Interviewer: A methionine stands out at this site, on a target helix where side chains from two binder helices meet it. The target is a bacterial methylated-DNA--protein-cysteine methyltransferase, and the binder is a 66-residue miniprotein.

The target sequence is: MNEQIYHAIYKSPVGDLQILCTEEALLSLGVQGEQESSEIFEENALIRQIKREMDQYFAGKRKEFTIPLDMRGTEFQKKVWQALREIPYGETCTYKEIAEKIGNPKACRAVGMANHCNPIGIVVPCHRVIGADGRLTGYAGGLAMKEALLQLEAKFKK

The starting binder is: SKYSRAERRFILRRYSRPFDYFEPRFSKDFRREVREVLRGDHSLKEAEERLDRRVERYEKMIDELQ

Predicted complex (target, then binder):
Amino acid sequence: MNEQIYHAIYKSPVGDLQILCTEEALLSLGVQGEQESSEIFEENALIRQIKREMDQYFAGKRKEFTIPLDMRGTEFQKKVWQALREIPYGETCTYKEIAEKIGNPKACRAVGMANHCNPIGIVVPCHRVIGADGRLTGYAGGLAMKEALLQLEAKFKK
Amino acid sequence: SKYSRAERRFILRRYSRPFDYFEPRFSKDFRREVREVLRGDHSLKEAEERLDRRVERYEKMIDELQ
């Protein structure tokens, strides 16, 4: 009936990341706007997997994730997020290229909005989408985090 | 009934924001609606459905701008 949502904090080189998941799938990963030091966490097998894979990613040892995802959103958002998952590690696409890939080449602005609404940062790689003109840039975690993630991936691409 | 802290964070992360990047006038109204949903007695699923319908309208409107 009501699903259980688990909460954890992952301390990363780019800042603290809030993990939200069910017992079976990751729901949200991204920068926490306010730190919650008094919360009680119950780690489960999924949270341990998420933290292990994030450790490997930031060490440059993991280029693809095996974490089960539950991408919740509008049908359009899910199309965009699925296309993001196809961008290879260490590569980038423009918002226009994503719009073309999902079969709606005139939807560049809506793709930008969906990219910013991505609830599962890093694992769904919205940081790999860039603006052709620089004005569709932006990242939920801020430009410094986006640049750090892109630099990490460029360094370890080989 | 109120949302758990985790459920509240999930709603806020999904629905608060990048409308100010595209249409600041709509993001203000949308953020108000998010706060009203969070004050209400909706299940998480009902809240998602209500807010997703609003997002869909914005998605179509943005695509119609030239």

How do the two fit together?

Designer: Every structure and outcome here is computed, not measured. The binder's first helix runs from target I5, L20 and L27 across to that methionine, M113. Its third helix covers target T74 and F76 and also reaches M113. Each design is compared with the parent, the best one so far.

Interviewer: What happens with F to Y at position 10?

Designer: Binder F10, in the first helix, rests against target L20, L27 and R72. The mutation is predicted to boost binding, so it enters the parent. Y10 keeps both leucines and trades target R72 for I5, while binder E59 loses touch with target M113. Tyrosine may suit this hydrophobic patch by keeping the ring while offering a polar tip to water.

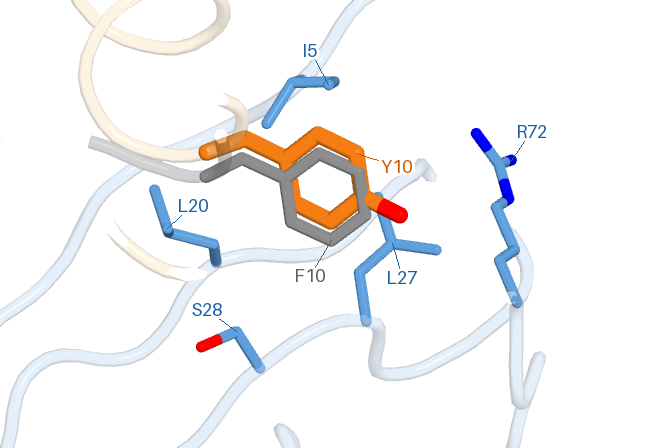
F to Y at position 10, with the old side chain gray, the new one orange, and target I5, L20, L27, S28 and R72 blue. Each close-up shows one of several predicted models, with close polar atoms joined by dashes; the description keeps to bonds found in a majority of the models.

Interviewer: And D to E at position 52?

Designer: Binder D52, in the third helix, lies against the target loop at G73 and T74. This design scores below the parent, so aspartate stays. E52 touches only G73. With the charge unchanged, the longer side chain probably fits the loop less well.

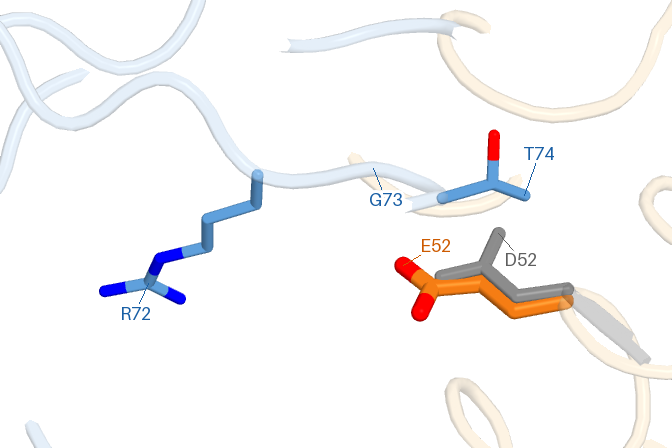
D to E at position 52, beside target R72, G73 and T74.

Interviewer: What about I to V at position 62?

Designer: Binder I62, further along that helix, contacts target R109, A110 and M113. Predicted binding hardly moves, and the parent stands. Valine keeps R109 and A110 but loses M113, which binder E59 touches again. The extra methyl group of isoleucine seems dispensable.

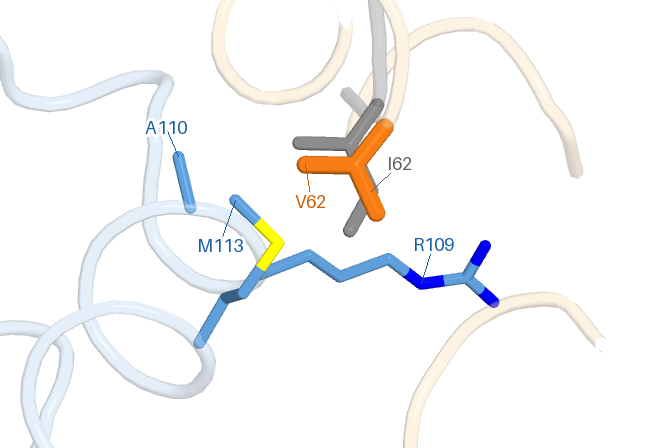
I to V at position 62, with target R109, A110 and M113.

Interviewer: How does F to W at position 22 fare?

Designer: Binder F22, in the first helix, leans on target M113. The design scores level with the parent and is not kept. Tryptophan retains M113, touches target G112 and hydrogen bonds to its backbone. The larger ring apparently fits, but added contacts need not bring an advantage.

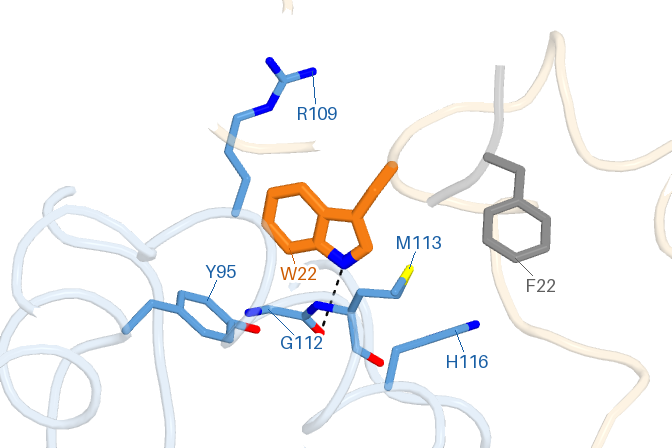
F to W at position 22, with the old binder laid onto the new pose near target G112, M113 and H116.

Interviewer: What does E to D at position 59 do?

Designer: Binder E59, in the third helix, hydrogen bonds to target T74 and nestles against T74 and F76. The mutation is predicted to destabilize the complex greatly, so glutamate stays. Aspartate keeps the hydrogen bond but loses the packing, and a new bond from binder R9 to target S37 does not compensate. Glutamate's length likely matters, beyond its charge.

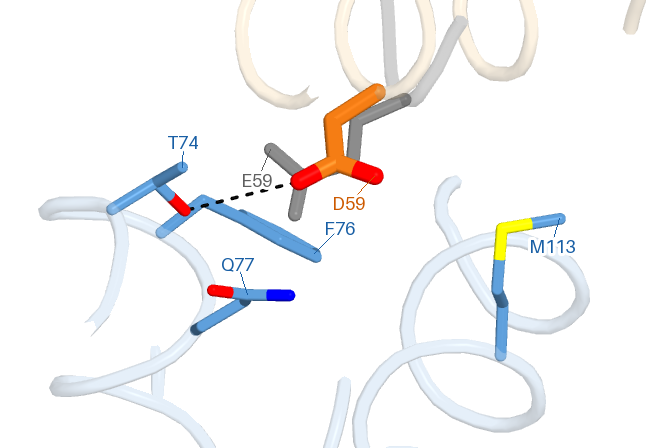
E to D at position 59, with target T74, F76, Q77 and M113.

Interviewer: And L to D at position 65?

Designer: L65, in the binder's tail, only grazes target R109. The predicted outcome is essentially unchanged, and the parent remains. Aspartate finds no lasting contact, suggesting that this position contributes little.

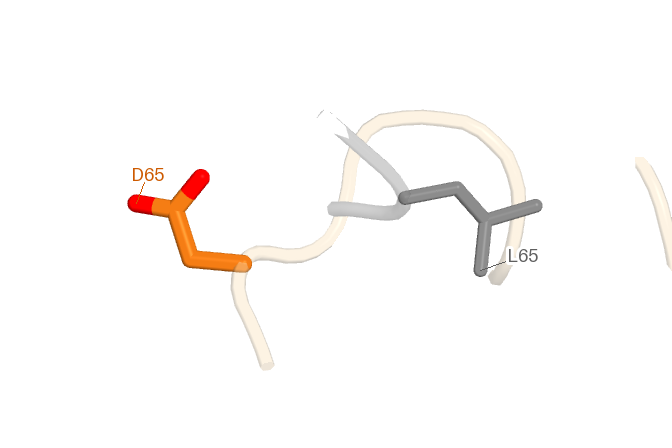
L to D at position 65, with the old binder laid onto the new pose and no target residue close enough to draw.

Interviewer: What comes of Y to V at position 10?

Designer: Binder Y10 covers target I5, L20 and L27. This design scores far below the parent, which keeps its tyrosine. Valine reaches I5 and L20 but misses L27, and the distant binder D63 loses its hydrogen bonds to the backbone of target R109 and A110. Both aromatic residues reach L27, so a small branched side chain is probably too short to span the patch.

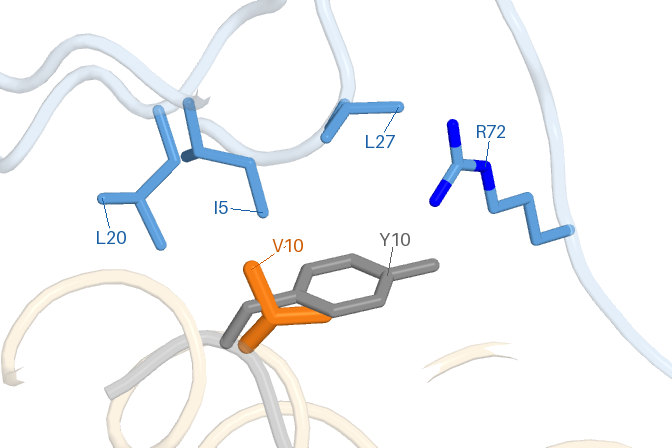
Y to V at position 10, with target I5, L20, L27 and R72.

Interviewer: How about Y to W at position 21?

Designer: Binder Y21, in the first helix, touches target G112, M113 and H116 and hydrogen bonds to the G112 backbone. The complex is predicted to be about as stable, so the parent holds. Tryptophan still meets G112 and H116 but gives up M113 and the hydrogen bond, which therefore looks optional.

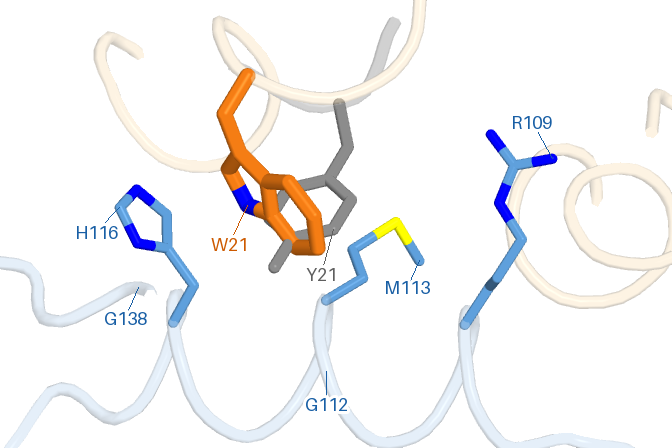
Y to W at position 21, near target G112, M113 and H116.

Interviewer: What happens with E to A at position 59?

Designer: The parent's E59 has its hydrogen bond to target T74 and its packing against T74 and F76. The mutation is predicted to diminish binding sharply and is dropped. Alanine merely brushes target M113. Nearby, binder V55 loses target T74, binder I62 loses target A110, and binder D63 loses its bond to the target R109 backbone. Both shorter replacements suggest that glutamate's reach helps seat this helix.

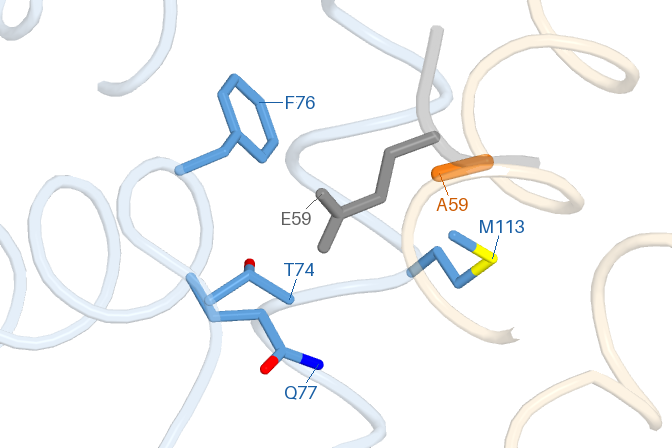
E to A at position 59, with target T74, F76, Q77 and M113.

Interviewer: And Q to E at position 66?

Designer: Q66 ends the binder chain and scarcely meets target R109. The design scores about the same and is set aside. Glutamate makes no persistent contact despite that arginine's opposite charge, perhaps because a chain end is too mobile to hold a salt bridge.

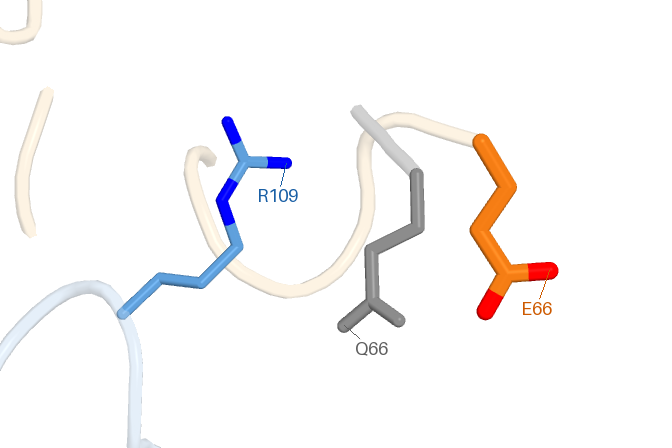
Q to E at position 66, with target R109.

Interviewer: What does D to E at position 63 do?

Designer: Binder D63, in the third helix, touches target A107 and R109 and hydrogen bonds to the backbone of R109 and A110. Predicted binding is much the same, so aspartate stays. Yet E63 holds none of those contacts. Binder E59 regains target M113, but that recurs in many neutral designs, and the contacts do not explain this tolerance.

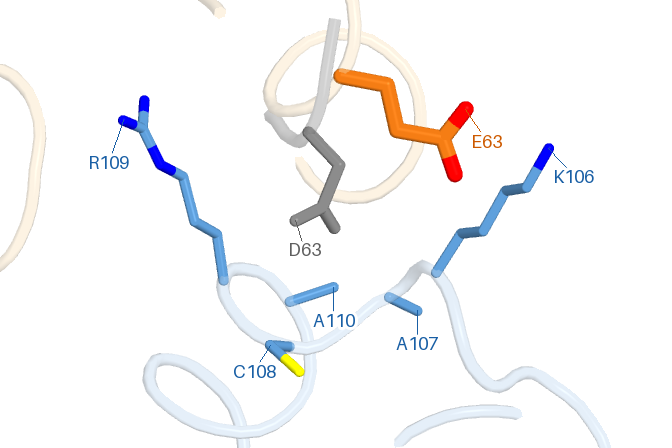
D to E at position 63, beside target K106 through A110.

Interviewer: How does R to L at position 9 turn out?

Designer: In this parent, first-helix R9 lies against target H7 and L20. The design roughly ties with the parent and does not replace it. Leucine keeps both contacts, plausibly standing in for the hydrocarbon stem of arginine.

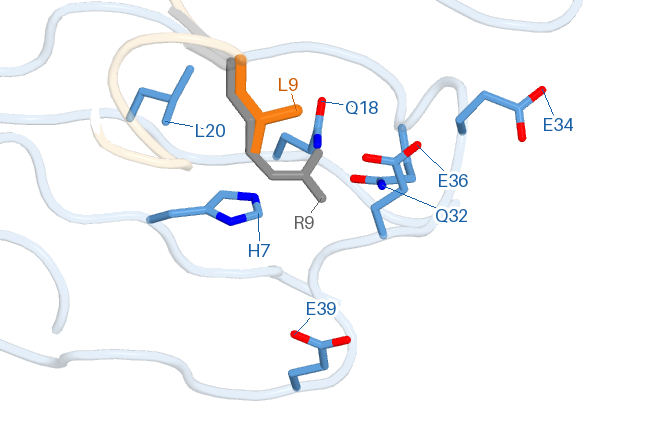
R to L at position 9, near target H7, Q18, L20, E36 and E39.

Interviewer: What about D to Y at position 20?

Designer: Binder D20, in the first helix, touches target H116 and hydrogen bonds to it. No real change in stability is predicted, and the parent continues. Tyrosine rests on H116 without the bond, while binder R5 gains a salt bridge to target E36. These changes may offset each other, or both may be minor.

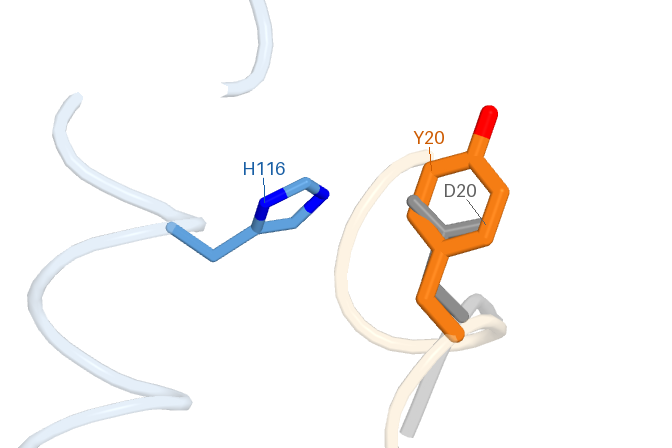
D to Y at position 20, with target H116.

Interviewer: And L to R at position 12?

Designer: Binder L12 sits in the first helix with no consistent target contact. The mutation is predicted to stabilize the complex, so the parent now carries R12 along with Y10. Arginine makes no lasting contact either. Elsewhere, binder Y10 gains target S28, binder R9 moves from target H7 and L20 to Q18, and binder A6 leaves target I5. Binder R25 also comes near the similarly charged target R109. The benefit may be indirect, through how the helix sits, but the contacts do not settle it.

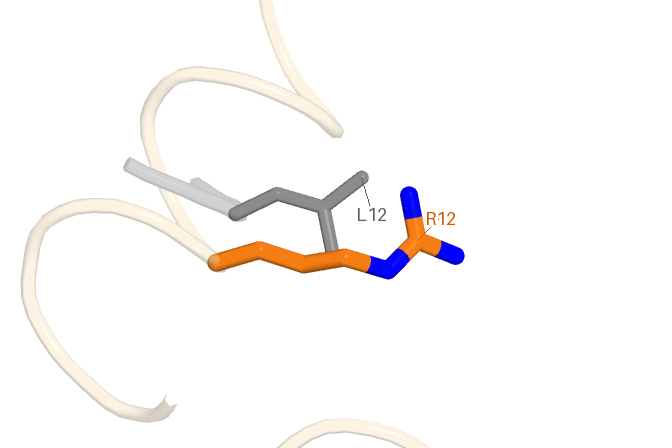
L to R at position 12, with no target residue close enough to draw.

Interviewer: What comes of Y to F at position 21?

Designer: In the new parent, Y21 no longer has a steady hold on the target. The design scores on a par with it, and tyrosine stays. Phenylalanine is equally disengaged, which again suggests that the hydroxyl matters little.

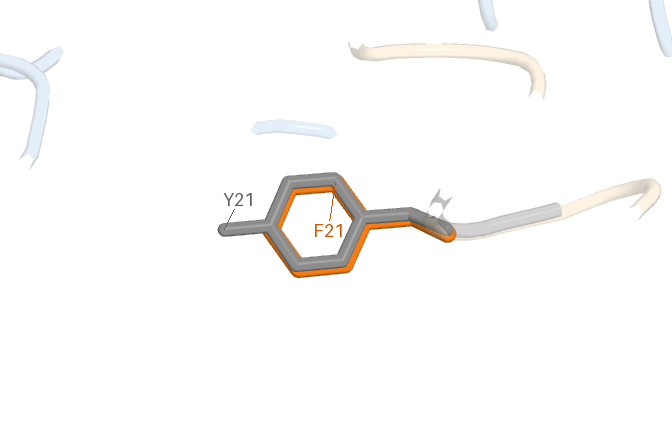
Y to F at position 21, with no target residue near enough to show.

Interviewer: How about A to R at position 6?

Designer: Binder A6, early in the first helix, touches target H7. The mutation is predicted to diminish binding and is not carried forward. Arginine contacts target I5, Y6 and H7 and forms a salt bridge with E42, and binder R9 and F22 also gain contacts. However, binder Y10, F19 and Y58 lose target S28, C117 and M113, respectively. The bulkier residue may shift the binder at the expense of packing elsewhere.

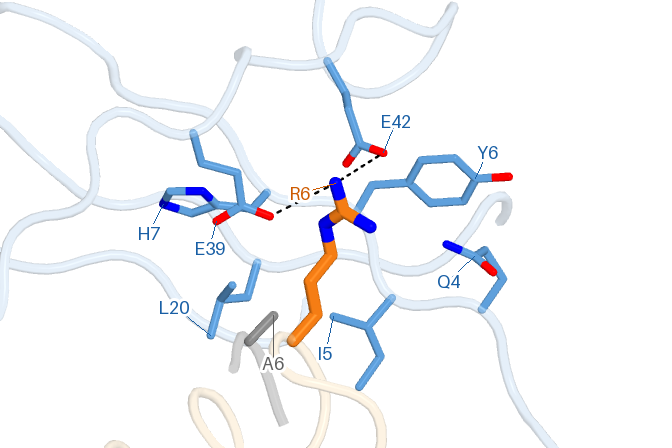
A to R at position 6, near target I5, Y6, H7 and E42.

Interviewer: What happens with R to Y at position 25?

Designer: Binder R25, in a loop after the first helix, sits near target R109, positive beside positive. The design scores below the parent, so arginine stays. Tyrosine finds no stable partner. Binder A6 and R9 return to their earlier contacts, while binder Y10 loses target L20 and S28. Poorer seating of that ring may outweigh any relief from charge repulsion.

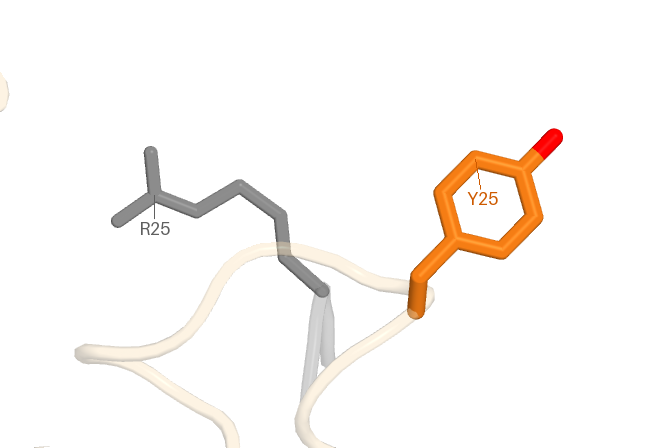
R to Y at position 25, with the old binder laid onto the new pose and no target residue close enough to draw.

Interviewer: Which design is best overall?

Designer: The one combining F to Y at position 10 with L to R at position 12. It scores far above the start, and its interface is predicted with confidence.

Its sequence is: SKYSRAERRYIRRRYSRPFDYFEPRFSKDFRREVREVLRGDHSLKEAEERLDRRVERYEKMIDELQ

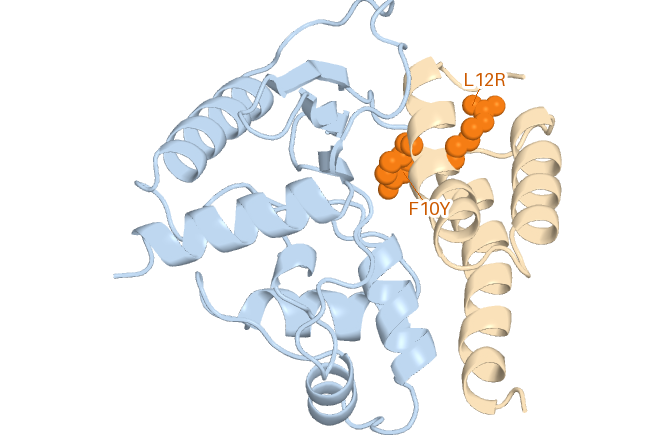
The whole final complex, with the target pale blue, the binder pale orange and the side chains that differ from the start as orange spheres.

Interviewer: So what does this target want from a binder?

Designer: The predictions favor an aromatic ring at binder position 10, tyrosine over phenylalanine, to span target L20 and L27. They favor glutamate at 59 to reach target T74 and F76, and aspartate at 52 against target G73 and T74. They also prefer alanine to arginine at 6, and favor arginine at 12 and 25, probably for indirect reasons.

In the final model, binder F19, F22 and Y58 surround target M113. Binder R13 hydrogen bonds to target Q18, S28 and the V31 backbone, and binder R14 to the target R72 backbone. Of these binder positions only 22 is varied, so the others' importance is inferred from structure. Positions 9, 20, 21, 22, 62, 63, 65 and 66 accept the replacements tried without gain. Above all, the predictions argue against shortening the side chains at 10 and 59, and they give no reason to add bulk merely to collect contacts.